# Fitting a minibinder to an AraC family regulator

The surface this binder covers is made of several helices and a long loop rich in proline and glycine, with nonpolar side chains, arginines and exposed backbone lying close together. It belongs to an AraC family transcriptional regulator from Desulfovibrionales, and the binder is a 65-residue miniprotein. Every structure and outcome here is a computed prediction, with no laboratory measurement behind it.

Target sequence: MGKTPTNRQVRFWRDPDLPGVEVRRSSYREEAFRPHVHDAYSLGFIEHGRTTFELEGGRHVATAGQLVFIGPGLAHACNPDPDSDMAYTMFYVAPAWLTATARELFGPEAEPPRFPDPVVDDGPLAERLRALQTAIADNADRLEKETLLVQLLAEAVSRHGAPGPVSGPERGPAPRPAGRDAVRAVRDYLAAHLAEKVSLDELAEAASLSRCHLLRVFQAATGLPPHAYQNQLRVDLGKRLLAQGLPVSRVAAETGFADQAHFTRVFRQFTGATPGQYLAGGRS

Starting binder: MFIDLSEDFKDFEEVREKFIKAFKENGVDFDEFLENLKEFLNKYPKFRKYYFELWDLFYKYLKEQ

Folding the sequences together gives this model.
């Protein structure tokens, strides 16, 4: 009797806050894939099992805990180990994201990155990938998801990317004024748009910095990424509105959360209590 | 802060020592560090993998000021 077919579970997400990004989560066994080509970068994490794949004439093995990086336009075929369940998460990221990241880190003439080592061990980067996956699955705010994506790409490109040579004098754009005033601009923008959907590009524009530099500057100055700072402001407003007697569903809307469940989760993260528990403590 | 790009660097420890010296002699400024980092990593692409280590070094000396 041959091997029993394994249930295949494949899920895809295309988050509208992250255009050009598609997330695939797959769980399967013994389903070999035909050679295929993607127009996007493939950034993956092996959750369980072991797979062998062919890439650029080389054979590669990826096992649980490892990351996989495959550039666009490269044909590959995956052959999961028939004796184990294979599970992975793959981010398909449009080349424009990776090119923009490389240029934000290394200057306007940086070339799209290549990934010469398609299988790597990088625990901190794997944690970034899983944090982004979770934020997408939990329908986190745009700012949080964009921040996690930019951080993931910046770390992947810097640690594992290979550039083409950059030579000769470059006439890059003149730097915009930056530094101390950038943090104030971001704080002011978040406060002025507290209940609104805010993108990372809006903050970068307000700060006159690239997205990668904005995140560095803001983290250094405040100890928080911008989305956590925004949530702190929203929770502080939420406490005031709860104290005024507004129902929790109304407070969630007034503070810019998509729904009451999301507000309650964030409120608990920042205060240690649900909104109801917070109100009960205040009345006793 | 200004890093002399006419020098040759054998390994990251030499690079690290040069950035430390520059921080001590010229102080720590975000805009200056950012521009010097970009120029350095474009001239010496083999050190791009230390991008975040150089930022960590910068933050250490920023905090000590």
């Amino acid at each position: 009797m041959g091997k029993t077919p394994t249930n295949r579970q494949v899920r895809f997400w295309r988050d509208p806050d992250l255009p050009g990004v598609e997330v695939r989560r797959s769980s399967y066994r013994e389903e070999a894939f035909r050679p295929h080509v993607h127009d996007a970068y493939s950034l993956g994490f092996i959750e369980h099992g072991r797979t062998t794949f062919e890439l650029e004439g080389g054979r590669h093995v990826a096992t649980a805990g490892q990351l996989v990086f495959i550039g666009p336009g490269l044909a590959h075929a995956c052959n999961p180990d028939p004796d184990s369940d294979m599970a992975y998460t793959m981010f398909y990221v449009a080349p424009a994201w990776l090119t923009a990241t490389a240029r934000e880190l290394f200057g306007p003439e940086a070339e799209p990155p290549r990934f010469p080592d398609p299988v790597v061990d990088d625990g901190p980067l794997a944690e970034r990938l899983r944090a982004l996956q979770t934020a997408i699955a939990d329908n986190a705010d745009r700012l949080e998801k964009e921040t996690l994506l930019v951080q993931l790409l910046a770390e992947a490109v810097s640690r594992h990317g290979a550039p083409g040579p950059v030579s000769g004098p470059e006439r890059g754009p003149a730097p915009r004024p930056a530094g101390r005033d950038a943090v104030r601009a971001v704080r002011d923008y978040l406060a002025a748009h507290l209940a609104e959907k805010v993108s990372l590009d809006e903050l970068a524009e307000a700060a006159s910095l690239s997205r990668c530099h904005l995140l560095r500057v803001f983290q250094a100055a405040t100890g928080l990424p911008p989305h956590a700072y925004q949530n702190q402001l929203r929770v502080d407003l939420g406490k005031r509105l709860l104290a005024q007697g507004l129902p929790v569903s109304r407070v969630a809307a007034e503070t810019g959360f998509a729904d009451q469940a999301h507000f309650t989760r964030v409120f608990r993260q920042f205060t240690g209590a649900t909104p109801g528990q917070y109100l009960a403590g205040g009345r006793s | 802060m200004f890093i002399d790009l006419s020098e040759d660097f054998k390994d990251f420890e030499e690079v690290r020592e040069k950035f430390i010296k520059a921080f001590k002699e010229n102080g720590v400024d975000f805009d200056e560090f950012l521009e010097n980092l970009k120029e350095f990593l474009n001239k010496y692409p083999k050190f791009r993998k230390y991008y975040f280590e150089l930022w960590d070094l910068f933050y250490k000396y920023l905090k000590e000021q």

Each step modifies the running best, initially the starting binder, and is compared with it.

## Step 1: Positions 41 and 48

The binder takes two changes, L to V at position 41 and R to W at position 48. The predicted effect is negative. L41, in helix 2, rests against target F106, while R48, in the following loop, touches F106 and P163. The variant cannot be placed reliably on the target, and either change could be responsible.

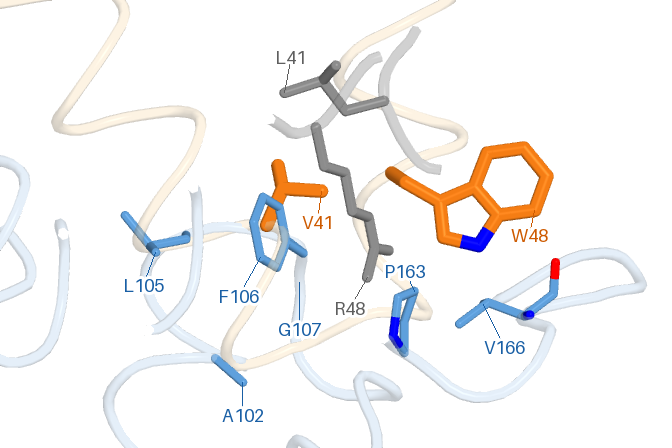
L41V and R48W overlaid on the earlier pose near target F106 and P163, with old side chains gray, new ones orange and target residues blue. Throughout, dashed lines are the polar contacts of just the one model drawn; a bond that most other predictions lack is treated as absent in the text.

## Step 2: Position 31

Changing D to S at position 31 is predicted to be about neutral. This helix 2 aspartate has no consistent partner. Serine touches target P177, and binder W55 picks up V217, but neither contact earns the variant a place as the running best.

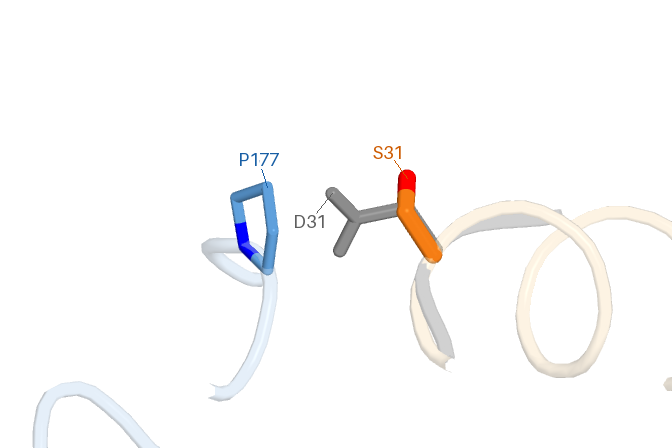
D31S beside target P177, with the old binder overlaid on the new pose.

## Step 3: Position 48

R to V at position 48, made alone, has a negative predicted effect. Arginine lies against target F106 and P163, whereas the valine variant finds no dependable pose. A short, branched side chain may lack the reach or polarity this site calls for.

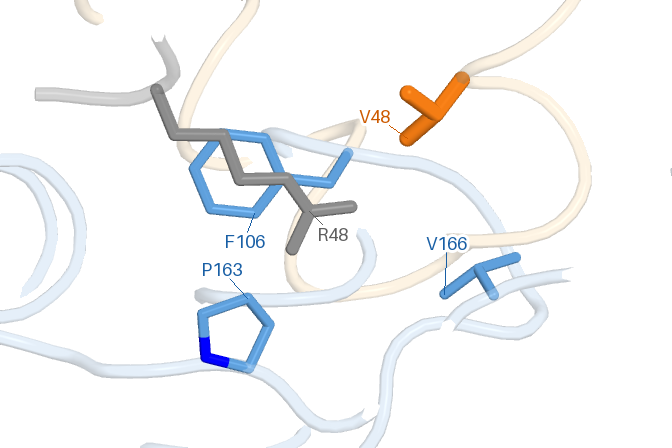
R48V overlaid on the earlier pose near target F106, P163 and V166.

## Step 4: Position 55

With W to F at position 55, the prediction hardly moves. In helix 3, tryptophan only grazes target R216, while the smaller ring settles against H213, R216 and V217. Other contacts form too, but binder L41 leaves F106, so gains and losses may cancel. W55 stays.

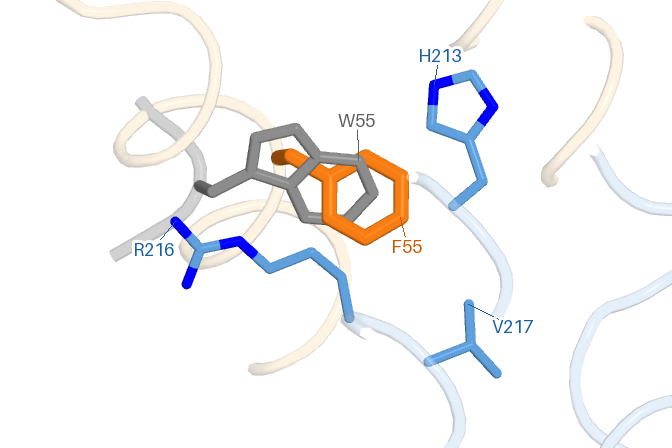
W55F with target H213, R216 and V217.

## Step 5: Position 35

Next comes E to Y at position 35, and the predicted effect is negligible. The helix 2 glutamate has no lasting contact. Tyrosine leans on target R176 and binder F30 reaches A220, yet the added packing brings no clear benefit, and the change is dropped.

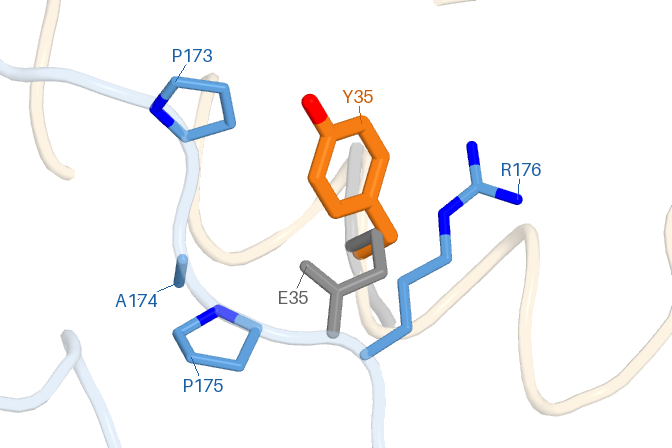
E35Y beside the target stretch from P173 to R176.

## Step 6: Positions 42 and 48

N to F at position 42 is paired with R to W at position 48. Their predicted effect is negative, and the binding pose becomes uncertain. N42, in helix 2, hydrogen bonds to the backbone of target F106, which a phenylalanine side chain cannot do. Tryptophan at 48 has now appeared in both losing pairs, making it a suspect, though it is never tested alone.

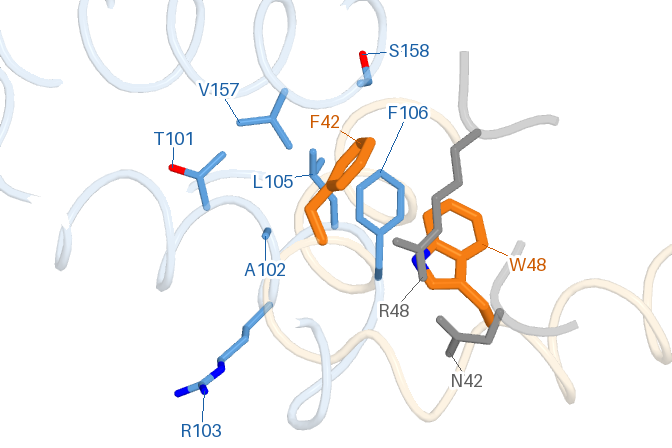
N42F and R48W overlaid on the earlier pose near target L105, F106, V157 and S158.

## Step 7: Position 48

For R to Q at position 48, the predicted effect is strongly positive. Glutamine keeps arginine's contact with target P163 and adds a hydrogen bond to the G164 backbone. The pose shifts: binder L41 and N42 give up their contacts with F106, K38 and N42 engage V166, and Y51 bonds to the L105 backbone.

An amide can both donate and accept hydrogen bonds, which plausibly suits an exposed loop backbone. This variant becomes the running best.

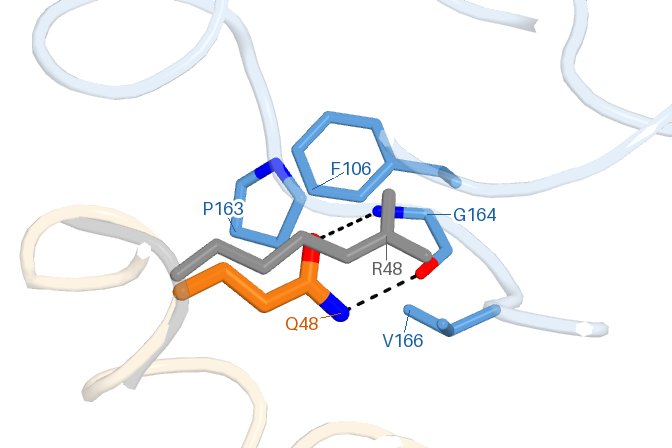
R48Q with target F106, P163, G164 and V166.

## Step 8: Position 56

D to Y at position 56 carries a strongly negative predicted effect. The aspartate, in helix 3, forms a salt bridge with target R216. Tyrosine removes the charge and adds bulk, and no trustworthy pose remains, suggesting that the charge pair helps anchor this helix.

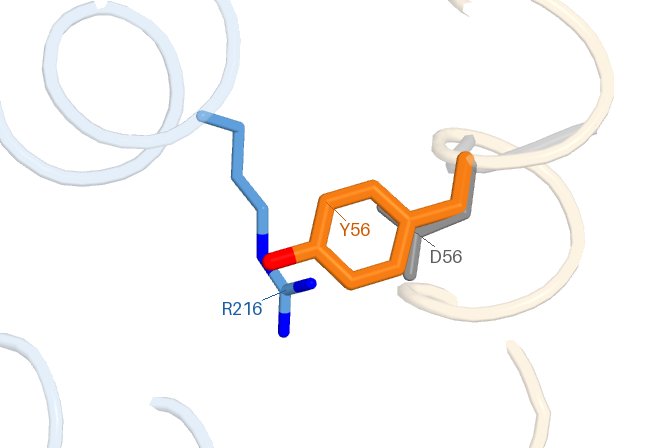
D56Y overlaid on the earlier pose beside target R216.

## Step 9: Positions 55 and 62

W to F at position 55 comes with L to E at position 62, and the predicted effect is positive. Both rings at 55 touch target H213. Farther along helix 3, L62 has no regular partner and glutamate merely brushes G179. Meanwhile, binder Q48 trades its P163 contact for a hydrogen bond to the S158 backbone.

F55 alone was neutral before the pose shifted, so neither change can claim the credit. Both enter the running best.

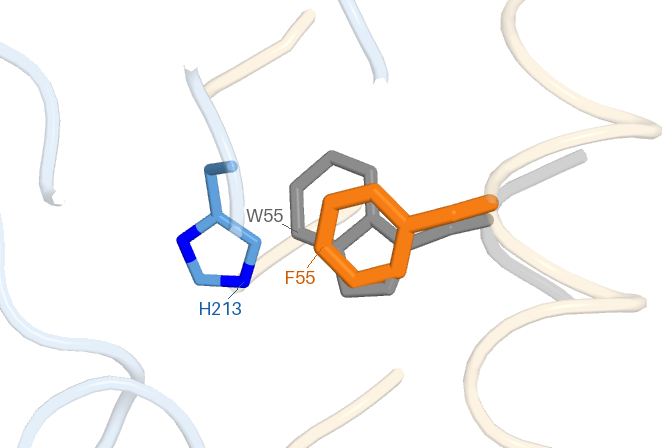
W55F beside target H213.

## Step 10: Position 42

The predicted effect of N to W at position 42 is negative. Asparagine touches target V166 and hydrogen bonds to its backbone. Tryptophan spreads across P165, V166 and S167 without that bond, while binder K38 loses V166 and P45 loses P163. The broad ring may disturb how its neighbors meet the loop.

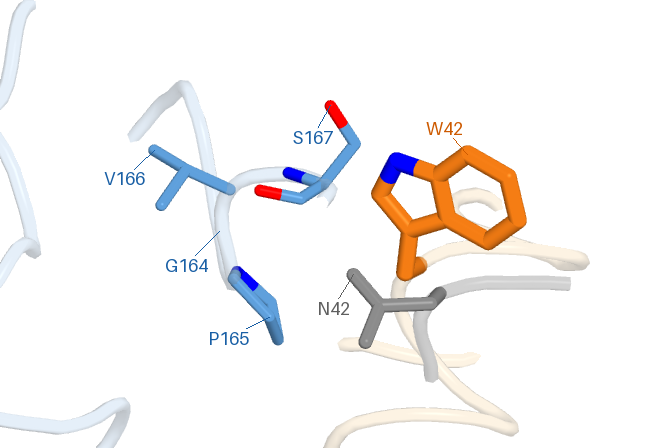
N42W along target G164, P165, V166 and S167.

## Step 11: Position 36

Swapping N to Y at position 36 leaves the prediction essentially level. Neither side chain at this helix 2 site holds a contact with the target, and binder F30 slips off A178 at no evident cost. N36 remains.

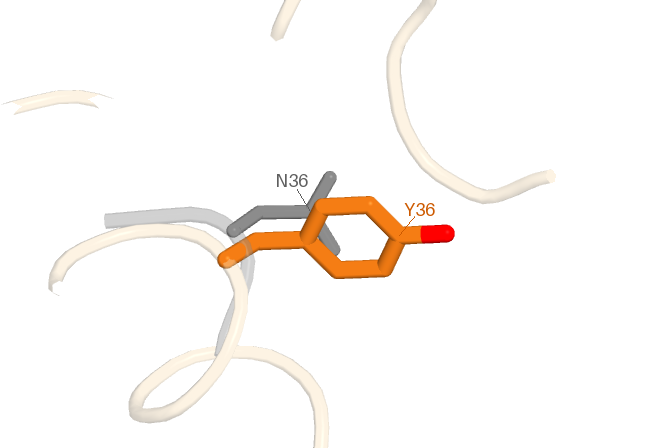
N36Y, with no target residue near enough to draw.

## Step 12: Position 62

E to Q at position 62 has little predicted effect. Glutamate's faint touch on target G179 disappears, and binder F30 gains V217. The negative charge therefore seems dispensable, though the running best retains E62.

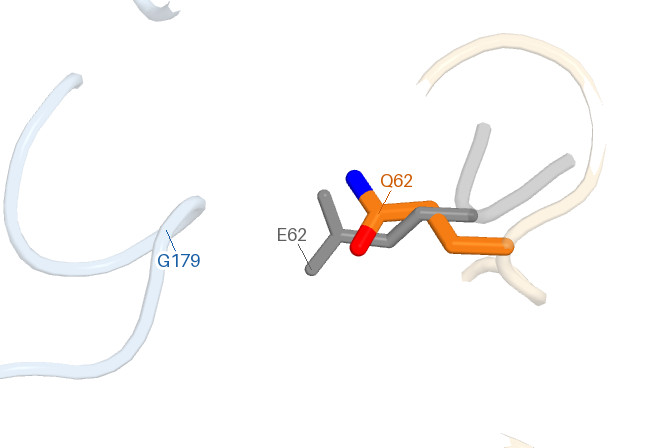
E62Q near target G179.

## Step 13: Positions 30 and 48

Together, F to H at position 30 and Q to N at position 48 have a strongly negative predicted effect. Histidine, in helix 2, preserves phenylalanine's contacts with target A178 and L209. In the running best, Q48 bonds to the backbone of V157, S158 and G161, but N48 only rests against F106 and P163. Asparagine is a carbon shorter and may not reach, although this pair alone cannot assign the blame.

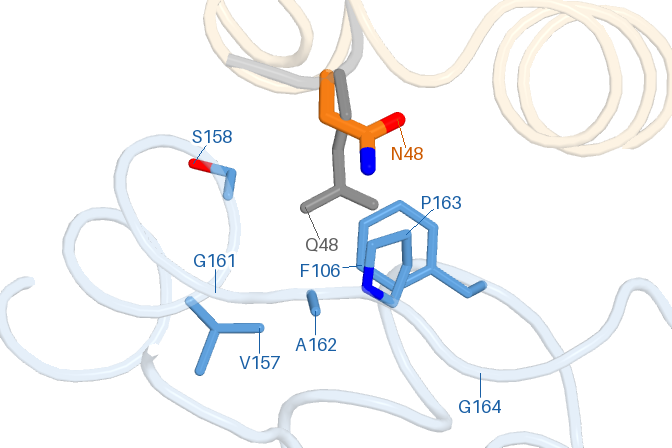
Q48N among target F106, V157, S158, G161 and P163.

## Step 14: Positions 42 and 51

Here the changes are N to M at position 42 and Y to L at position 51. The predicted effect is sharply negative, with no convincing pose. N42 bonds to the target V166 backbone. Y51, in helix 3, sits against L105, F106 and S158 and hydrogen bonds to H213 and the L105 backbone. Neither new side chain can replace those bonds, and the two losses cannot be separated.

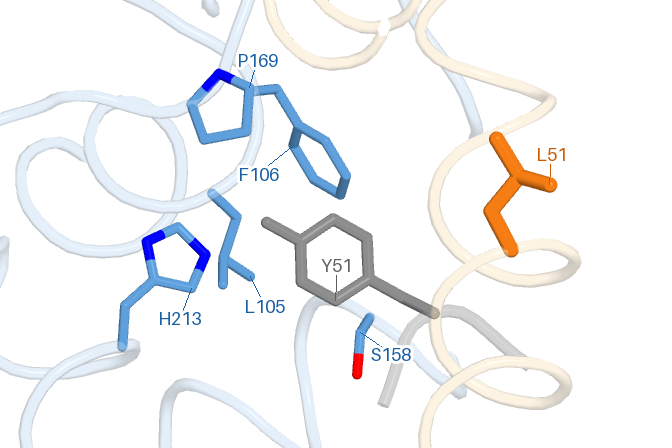
Y51L overlaid on the earlier pose near target L105, F106, S158 and H213.

## Step 15: Position 38

K to R at position 38 comes out roughly even in the prediction. The helix 2 lysine lies along target V166, S167 and G168. Arginine instead bonds to the E104 and L105 backbone, touches F106 and P165, and forms a salt bridge with E170. Binder N42 loses its V166 hydrogen bond and P45 leaves P163, possibly offsetting the gains. K38 is kept.

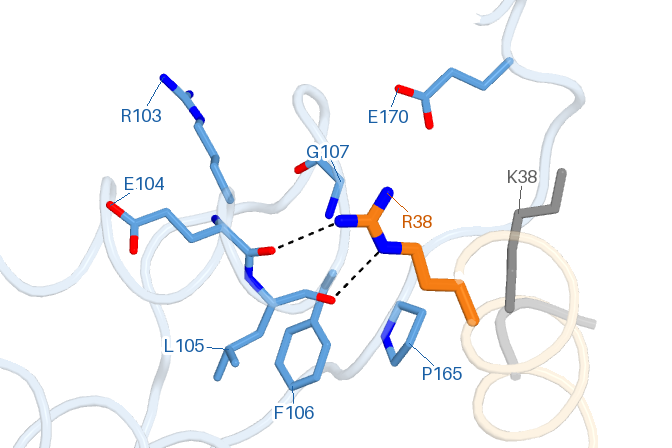
K38R with target E104, L105, F106, P165 and E170.

## Step 16: Position 30

On its own, F to H at position 30 has a neutral predicted effect and is not adopted. Histidine keeps target L209 and releases A178, while binder D31 pairs with R176. Since H30 is tolerated, the large loss in step 13 points to the shortened side chain at 48.

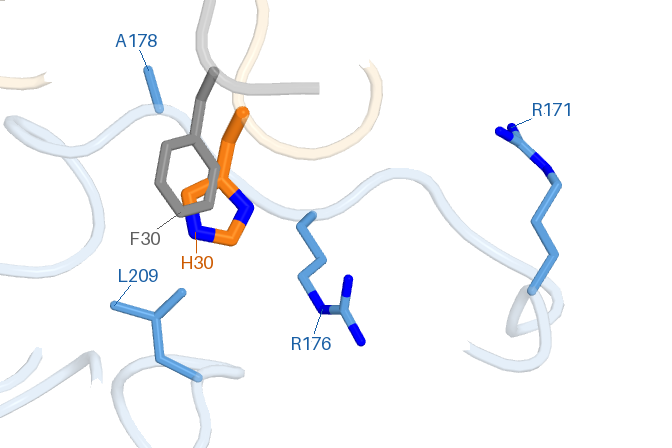
F30H near target R176, A178 and L209.

## Step 17: Position 59

Changing Y to L at position 59 gives a positive predicted effect. In the running best, this helix 3 tyrosine touches only target V217. Leucine nestles against R216, V217 and A220, and binder F55 also reaches V217, although F30 loses A178. A compact nonpolar side chain probably fits this helical face more closely. The change is kept.

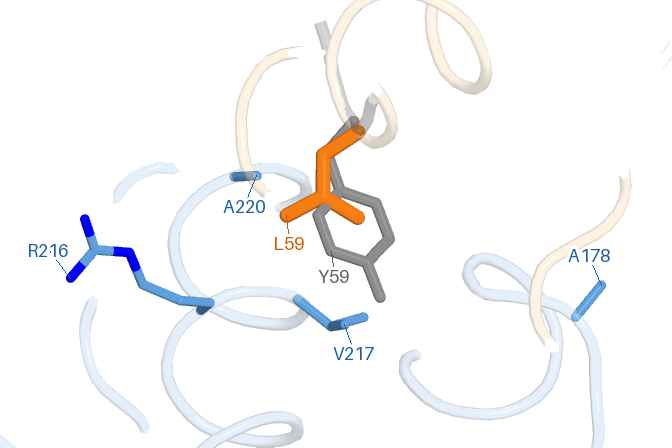
Y59L with target R216, V217 and A220.

## What this target wants

The best design overall is the step 17 variant, carrying Q48, F55, L59 and E62. Its modelled interface is confident, and it is predicted to bind far better than the start.

Final binder: MFIDLSEDFKDFEEVREKFIKAFKENGVDFDEFLENLKEFLNKYPKFQKYYFELFDLFLKYEKEQ

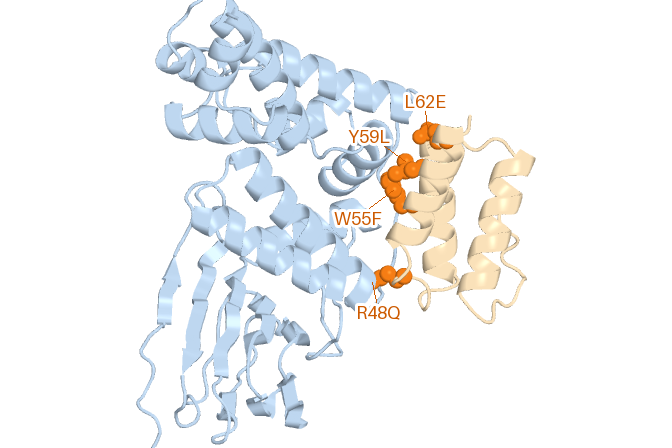
The final complex, with the target pale blue, the binder pale orange and the side chains that differ from the start as orange spheres.

At the target's loop, the predictions favor polar side chains that can reach the backbone. The clearest case is glutamine at binder position 48, which bonds to V157, S158 and G161. Every design with arginine, valine, tryptophan or asparagine there fares worse. At 42, next to target V166, asparagine is preferred to tryptophan.

Along binder helix 3, the predictions favor an acid at 56 facing target R216, leucine at 59 against V217 and A220, and an aromatic ring at 55 against H213. Y51 combines packing with hydrogen bonds, and F52 spans target L105, A154, E155, S158 and R216. Both look worth preserving, though Y51 is changed only in a pair and F52 never.

Binder positions 30, 31, 35, 36, 38 and 62 tolerate the single changes tried, and new contacts there bring no clear predicted gain. Above all, the predictions advise against shortening Q48 or trading the polar side chains at 42 and 56 for bulky rings.